# Fitting a nanobody to a 4VR domain

A surface that mixes oily side chains, an exposed stretch of backbone and positive charges asks a binder to do several kinds of chemistry at once. Such is the site considered here, on a 4-vinyl reductase (4VR) domain-containing protein from Gammaproteobacteria. The binder is a nanobody. Every structure below is computed, and every effect on binding is a judgment drawn from a structure prediction model's assessment of the interface, not a measurement.

Target sequence: MPKKASDIFNETNYVFGSKGDFKDAFPEIQEMSINVTELESLIWMKEQAAHYLTVDYPGGEYIDCTNPSCDGGGFSMGNILRGAVNGKEEEIEKSITCQGAETSGRRCMHAFKVNGSIKYRA

Starting nanobody: QVQLQESGGGLVQAGGSLRLTCALSERTDRIYSMGWFRQPPGKEREFVASLYWDGGDTHYTDSVKGRFTISRDNAENTLYLQMNSLKTEDTAVYYCAAAVPDYSSNNEFEQYWGQGTQVTVSS

This is the structural model for those sequences.
């Protein structure tokens, strides 16, 4: 089975270069409510998976794709959150390509929609 | 901004054929994928067909397989939908859509939609 992004890049926390939990990596975030929808193509077709992320259940640095033929598949949710914190973004709406490749060498065509909100500590 | 313009719609009798064309306003943007959607009267927009730009792989909704063909021009800025053996159920406004890289990030993309072209299939 091909490895996924989380298998390759240490999925257990959002902390860059060190271990920690979500609040250590993102102390600026008081609350978040984020939906991540995986689609089988970049032109919105069929939902493959869905994730709901909160500060209590934030997941890991990477969210993996469900394409069984994709090596390194997924995307960095941590990079999305770091960008949001840097810009003090309260609303997130992003469409993200899968970073992996199929074993044939073709790009993985799975995509992710990231939609939600972040409340920052004053 | 990327703009999409559909053309080729019209009135046709059942069993007939039409060819839809979708042109991008700018040729210089990379395209990840393009596709066709349709909105039948009183219904929500639904997927019809898509094409992955680099590899040319195609995907179709079941109701059009064998009748519709999605293709592109080697000029790399035009998408087609050849619609054969048209049925009254194919009556809809047809929309072109594109997934285009967002240069603000390595993996982000934006979806763009055309204004639509009416296809009416009469019995």
């Amino acid at each position: 089975m091909p490895k996924k992004a989380s298998d390759i890049f240490n999925e257990t926390n959002y902390v860059f270069g060190s271990k920690g939990d979500f609040k250590d990596a993102f102390p600026e975030i008081q609350e978040m409510s984020i939906n991540v929808t995986e689609l089988e193509s970049l032109i919105w077709m069929k939902e493959q998976a869905a994730h709901y992320l909160t500060v209590d259940y934030p997941g890991g640095e990477y969210i993996d794709c469900t394409n069984p033929s994709c090596d390194g598949g997924g995307f960095s949710m941590g990079n999305i959150l770091r960008g949001a914190v840097n810009g003090k973004e309260e609303e997130i709406e992003k469409s993200i390509t899968c970073q992996g490749a199929e074993t044939s060498g073709r790009r993985c065509m799975h995509a992710f929609k990231v939609n939600g909100s972040i409340k920052y500590r004053a | 901004q990327v703009q999409l313009q559909e053309s080729g719609g019209g009135l046709v009798q059942a069993g007939g054929s039409l060819r839809l064309t979708c042109a991008l306003s700018e040729r210089t943007d990379r395209i990840y994928s393009m596709g066709w959607f349709r909105q039948p009267p009183g219904k929500e927009r639904e997927f019809v067909a898509s094409l992955y730009w680099d590899g040319g792989d195609t995907h179709y909704t079941d109701s059009v397989k064998g009748r519709f063909t999605i293709s592109r021009d080697n000029a790399e800025n035009t998408l087609y939908l050849q619609m054969n053996s048209l049925k009254t159920e194919d009556t809809a406004v047809y929309y072109c859509a594109a997934a285009v890289p967002d240069y603000s990030s390595n993996n982000e993309f934006e979806q763009y939609w055309g204004q639509g072209t009416q296809v009416t299939v009469s019995s």

Numbering runs sequentially along each chain, without an antibody scheme. At the start, the target's hydrophobic loop, which includes Leu42, Ile43 and Trp44, rests against binder Ser33, Phe37 and Ala99. The binder's third complementarity-determining region (CDR3) pairs its backbone with a target strand at Ser95 and Thr97. Binder Asp57 and Glu108 form salt bridges with target Arg106 and Lys94, respectively.

Each design is made from, and compared with, the best so far, called the incumbent.

## 1. S33Y, G55Q and A99I

With S33Y, G55Q and A99I, predicted binding is weaker. In the incumbent, CDR1 Ser33 touches target Ile43, CDR3 Ala99 touches target Leu42, and CDR2 Gly55 has no consistent partner. The variant cannot be placed reliably. Added bulk may crowd the hydrophobic loop, but no single edit can be blamed.

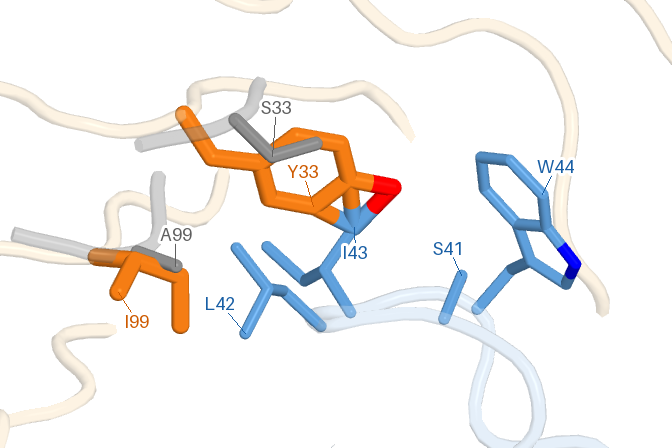
Binder edits S33Y and A99I beside target Leu42, Ile43 and Trp44, with old side chains gray, new ones orange and target residues blue. Dashes in these pictures mark polar contacts in a single prediction; some don't hold up in repeat predictions, and the text doesn't count them.

## 2. A99V

On its own, A99V is predicted to be very damaging. Binder Ala99 lies against target Leu42, and with valine there no dependable complex emerges. A branched side chain may be hard to accommodate among the neighbors present in the starting design, which remains the incumbent.

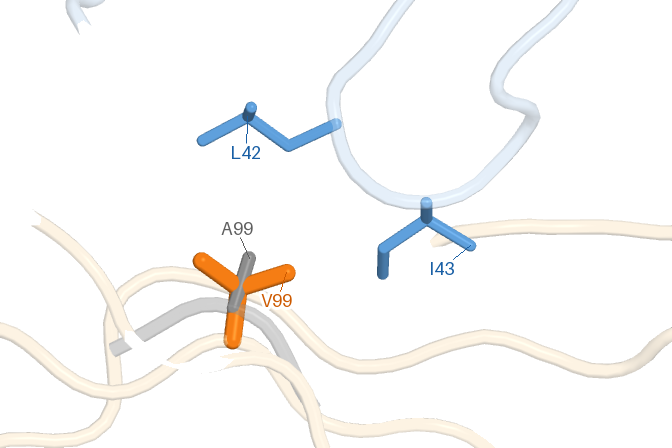
Binder edit A99V next to target Leu42 and Ile43.

## 3. R30P, S33D and F109G

Together, R30P, S33D and F109G are predicted to boost binding. In CDR1, Asp33 keeps the contact with target Ile43, reaches target Met109, and hydrogen-bonds to target Ser41 and the Ile43 backbone. A carboxylate plausibly suits the polar groups within this oily loop.

In CDR3, Gly109 gives up phenylalanine's packing against target Leu42, Ile96 and their neighbors, yet preserves the backbone bond to target Ser95. Binder position 30 has no lasting contact before or after. The new hydrogen bonds are an attractive explanation, though their contribution is not isolated. All three edits are carried forward.

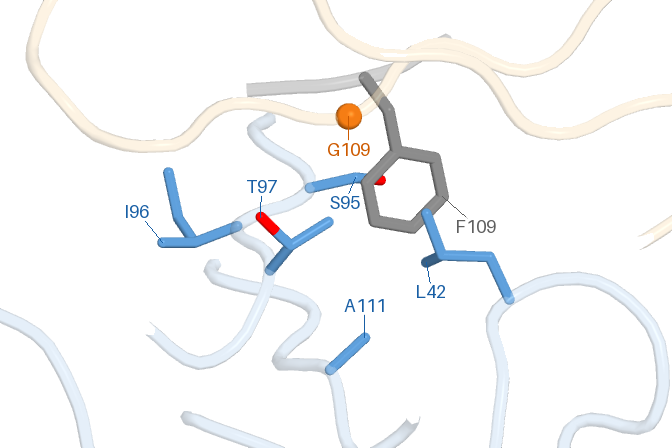
Binder edit F109G among target Leu42, Ser95, Ile96, Thr97 and Ala111.

## 4. D33G, N107D and G109K

Predicted binding is much weaker after D33G, N107D and G109K. Glycine removes the binder carboxylate that bonds to the target loop, while the CDR3 edits put charges on residues paired with target Thr97 and Ser95. Either change could matter, but the model gives no trustworthy arrangement to inspect.

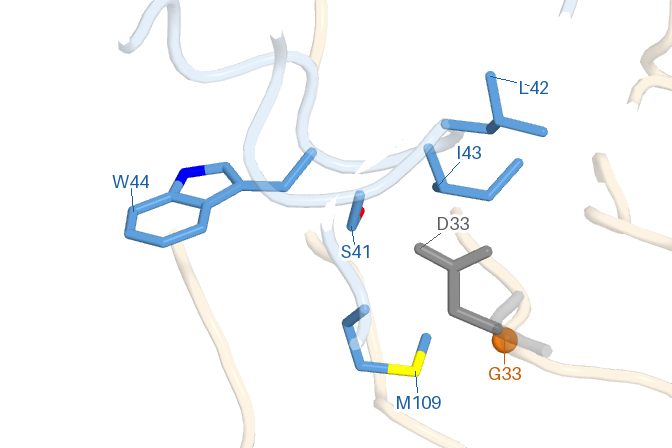
Binder edit D33G, overlaid on the incumbent's pose, near target Ser41, Ile43 and Met109.

## 5. D33M

The single edit D33M is predicted to diminish binding sharply. Methionine might seem a natural partner for target Ile43 and Met109, but it cannot reproduce the hydrogen bonds of binder Asp33, and the variant finds no convincing placement. This position appears to prefer a short polar group to a longer oily one.

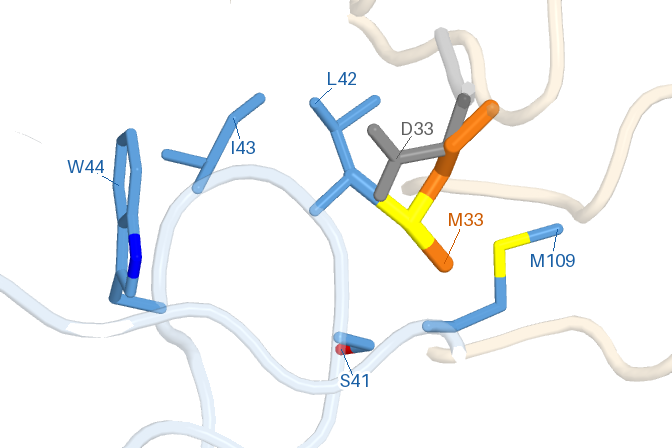
Binder edit D33M beside target Ser41, Ile43 and Met109.

## 6. Y32L

In CDR1, Y32L is predicted to be advantageous. Binder Tyr32 hydrogen-bonds to target Thr97 and lies against both it and target Arg107, whereas leucine retains only the arginine contact. These losses do not explain the gain, although a smaller side chain may settle more easily here. Leu32 joins the incumbent.

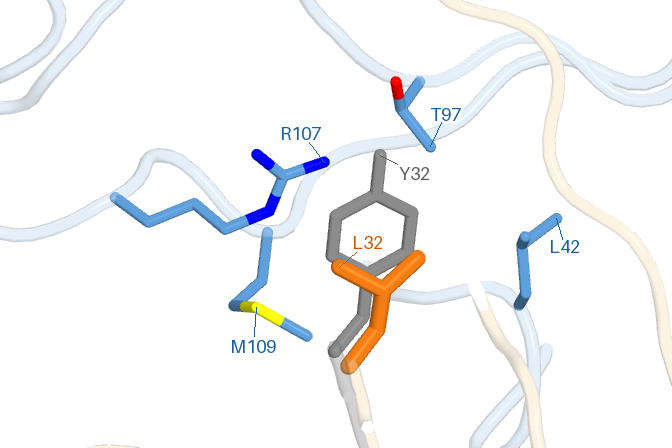
Binder edit Y32L with target Leu42, Thr97, Arg107 and Met109.

## 7. Y52R, H59Y and A99P

Combining Y52R, H59Y and A99P makes predicted binding far weaker. In the incumbent's CDR2, Tyr52 bonds to the backbone of target Glu40 and touches target Ser41 and Met109, while His59 meets target Trp44. Binder Ala99 contacts target Leu42 and Ile43. The variant's placement is uncertain. Arginine may be unwelcome near the target's own arginines, and proline may distort the base of CDR3.

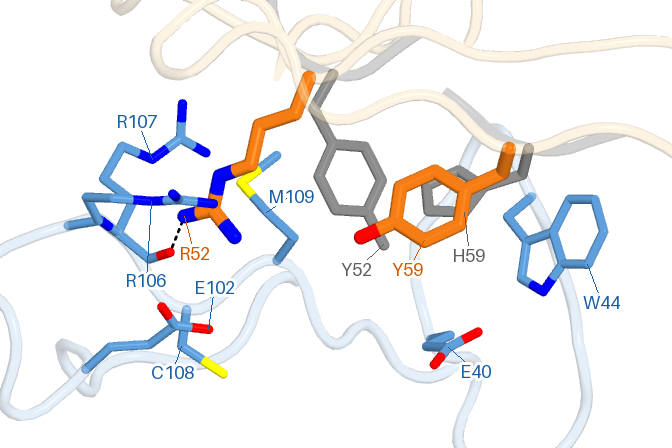
Binder edits Y52R and H59Y near target Glu40, Trp44, Arg106, Arg107 and Met109.

## 8. N106G

The edit N106G is predicted to be tolerated, with little change either way. Neither asparagine nor glycine at this CDR3 position keeps a steady hold on the target, so there is apparently little to lose. The incumbent retains Asn106.

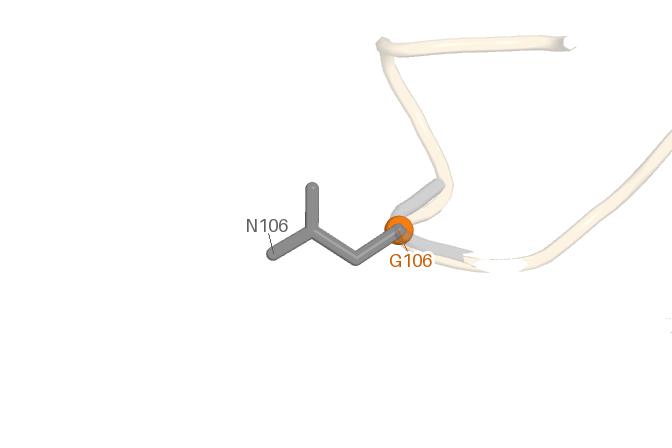
Binder edit N106G, with no target residue near enough to draw.

## 9. S50Y, A99F and N107T

As a set, S50Y, A99F and N107T are predicted to be severely damaging. In CDR2, Ser50 touches target Trp44, whereas Tyr50 also reaches target Ile43 and Met109 and bonds to target Arg107. However, binder Phe99 loses target Leu42, and binder Thr107 keeps only part of the bonding to target Thr97.

The whole nanobody shifts, gaining a salt bridge from its Asp54 to target Arg106 but breaking the hydrogen bonds of its Asp33. The larger rings may be pushing it out of a better seat, at a cost that the new contacts do not repay.

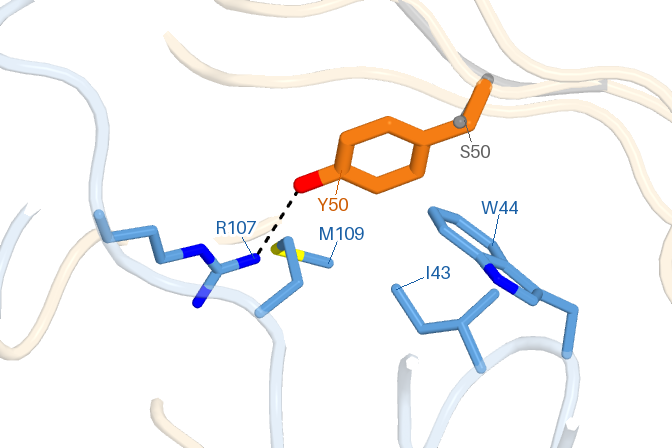
Binder edit S50Y beside target Ile43, Trp44, Arg107 and Met109, with the old binder overlaid on the new pose.

## 10. G35N, N107Q and Q111R

The edits G35N, N107Q and Q111R are predicted to diminish binding greatly. In the incumbent, CDR1 Gly35 grazes target Ile43, CDR3 Asn107 pairs with target Thr97, and CDR3 Gln111 bonds to target Lys113 and the Leu42 backbone. No reliable complex is obtained, so crowding near the isoleucine and repulsion from the lysine remain conjectures.

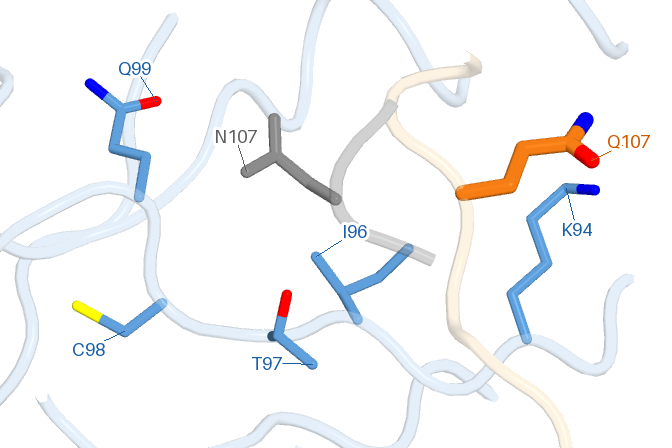
Binder edit N107Q, superimposed on the incumbent's pose, near target Ile96, Thr97 and Gln99.

## 11. L32W, Y52R and D54N

With L32W, Y52R and D54N, predicted binding is much weaker. Binder Trp32 adds packing against target Leu42 and Thr97. Binder Arg52 bonds to the target backbone at Arg107 instead of Glu40, and its charge sits close to target Arg106. Meanwhile, binder Asn54 loses a glancing contact with that arginine, and binder Asp33 loses its bond to target Ile43. Adding positive charge and removing negative charge beside a basic loop is a likely cause.

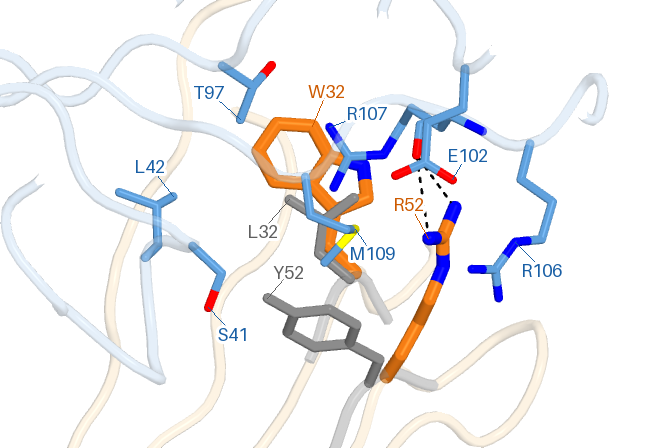
Binder edits Y52R and L32W among target Leu42, Thr97, Arg106, Arg107 and Met109.

## 12. D57N, N107D and G109S

The combination of D57N, N107D and G109S is predicted to be damaging. Both CDR3 replacements maintain their bonds to the target strand, as main-chain interactions often can. In CDR2, neutral Asn57 loses the salt bridge to target Arg106. That is the most visible cost, though the other edits may contribute.

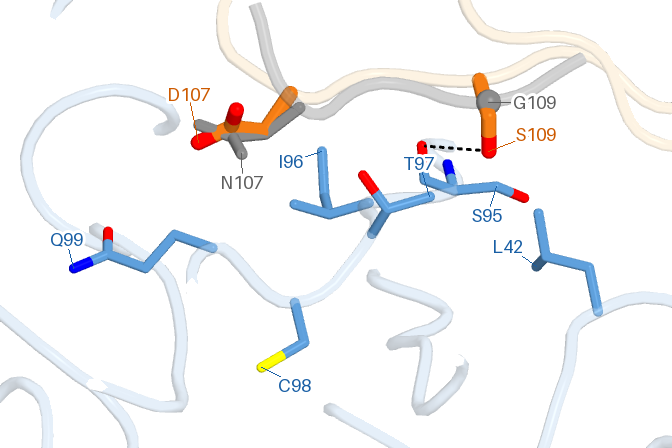
Binder edits N107D and G109S along target Ser95, Ile96, Thr97 and Gln99.

## 13. L32Y, D33M and S50R

Predicted binding becomes far weaker with L32Y, D33M and S50R. The design restores tyrosine beside target Arg107, removes the carboxylate that bonds to target Ser41, and places a long charged side chain where serine meets target Trp44. It has no credible docked arrangement. Given design 5, D33M could be enough to account for this.

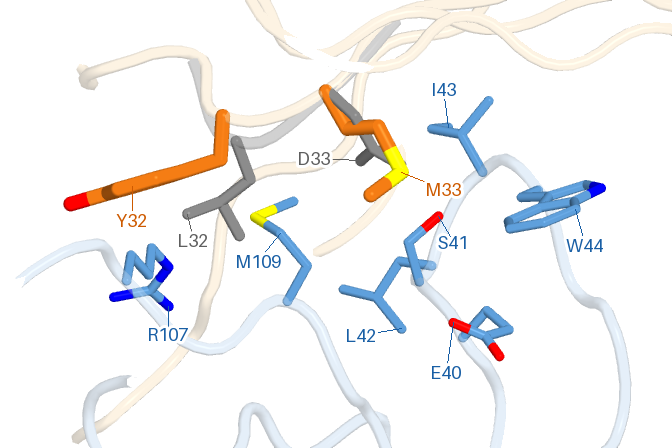
Binder edits D33M and L32Y, laid over the incumbent's pose, near target Ser41, Ile43, Arg107 and Met109.

## 14. S50G, D54H and A97D

Introducing S50G, D54H and A97D is predicted to diminish binding steeply. Beforehand, binder Ser50 rests on target Trp44, while binder Asp54 and Ala97 brush target Arg106 and Ile43, respectively. The new contacts cannot be established. An aspartate at the base of CDR3 may be costly to bury beside the hydrophobic loop.

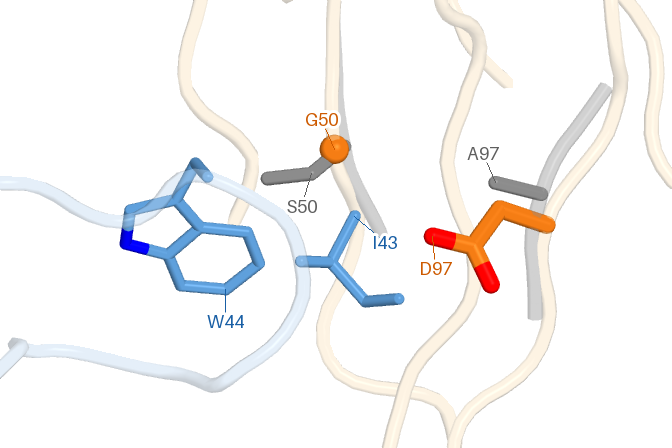
Binder edits S50G and A97D beside target Ile43 and Trp44.

## 15. P30R, A99V and N106G

With P30R, A99V and N106G, predicted binding is stronger. In CDR1, the backbones of the restored Arg30 and neighboring Ile31 now bond to target Arg107, and Leu32 gains contact with target Thr97. In CDR3, Val99 touches target Leu42 and Ile43, as alanine does, and Gly106 just reaches target Ile96. Binder Asp33 and Tyr52 lose their bonds to the target backbone.

Compare design 2, where A99V alone is predicted to be very damaging. Its effect seems to depend on its surroundings: the intervening edits may make room for valine, or removing proline may free CDR1 enough to offset a cost. All three edits pass into the incumbent.

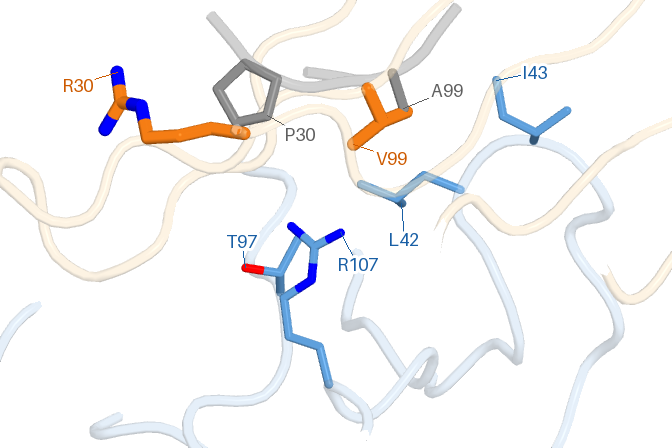
Binder edits A99V and P30R with target Leu42, Ile43, Thr97 and Arg107.

## 16. G55A, D57G and G109I

Taken together, G55A, D57G and G109I are predicted to be highly damaging. Binder Ile109 keeps the backbone bond to target Ser95 and recovers much of the original phenylalanine's packing. In CDR2, Ala55 still skims target Arg106, but Gly57 forfeits the salt bridge to it. Binder Asp54 also loses contacts with target Arg106 and Arg107, and binder Leu32 parts from target Thr97. The added packing apparently cannot make up for a looser hold on the basic loop.

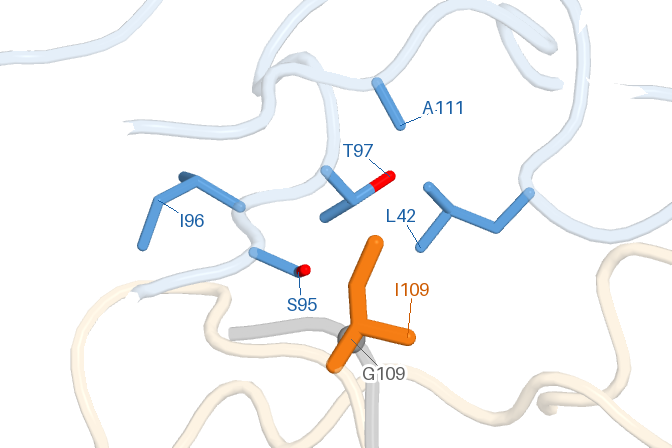
Binder edit G109I among target Leu42, Ser95, Ile96, Thr97 and Ala111.

## The resulting nanobody

Design 15 is the best overall, with a confidently modelled interface and far stronger predicted binding than the start. It carries Y32L, S33D, A99V, N106G and F109G, with position 30 back at its original arginine.

Final sequence: QVQLQESGGGLVQAGGSLRLTCALSERTDRILDMGWFRQPPGKEREFVASLYWDGGDTHYTDSVKGRFTISRDNAENTLYLQMNSLKTEDTAVYYCAAVVPDYSSGNEGEQYWGQGTQVTVSS

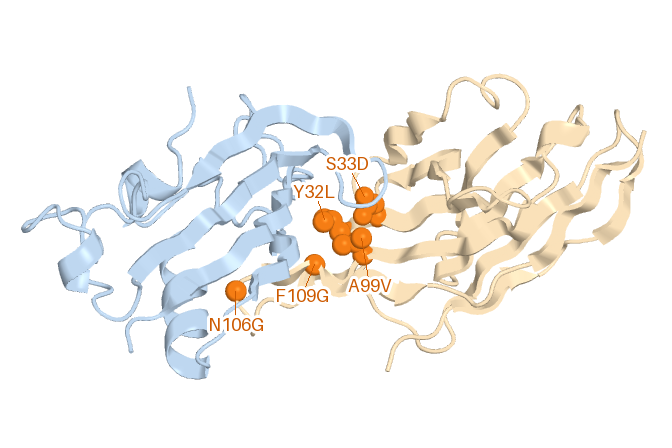
The whole final complex, with the target pale blue, the binder pale orange and side chains that differ from the start as orange spheres.

## What this target wants

At the target's hydrophobic loop, the predictions favor a short polar anchor surrounded by close packing. Binder Asp33 bonds to target Ser41, while binder Phe37, Phe47, Ser50, His59 and Val99 cover target Leu42, Ile43 and Trp44. Binder Tyr52 supplies a ring and a hydroxyl beside target Glu40 and Met109. Leucine is preferred to tyrosine at binder position 32, and position 99 takes alanine or valine according to context.

Along the target strand, they favor backbone pairing through binder Asn107 and Gly109, with no need for a large side chain at the latter. Near the target's positive charges they favor acids: binder Asp54, Asp57 and Glu108 meet target Arg107, Arg106 and Lys94, respectively. The binder backbone at positions 30 and 31 also holds target Arg107.

The predictions argue most directly against methionine in place of binder Asp33. With less certainty, because these edits come in combinations, they also discourage bulky residues at binder positions 50 and 99, arginine at 52, and removal of the CDR2 acids.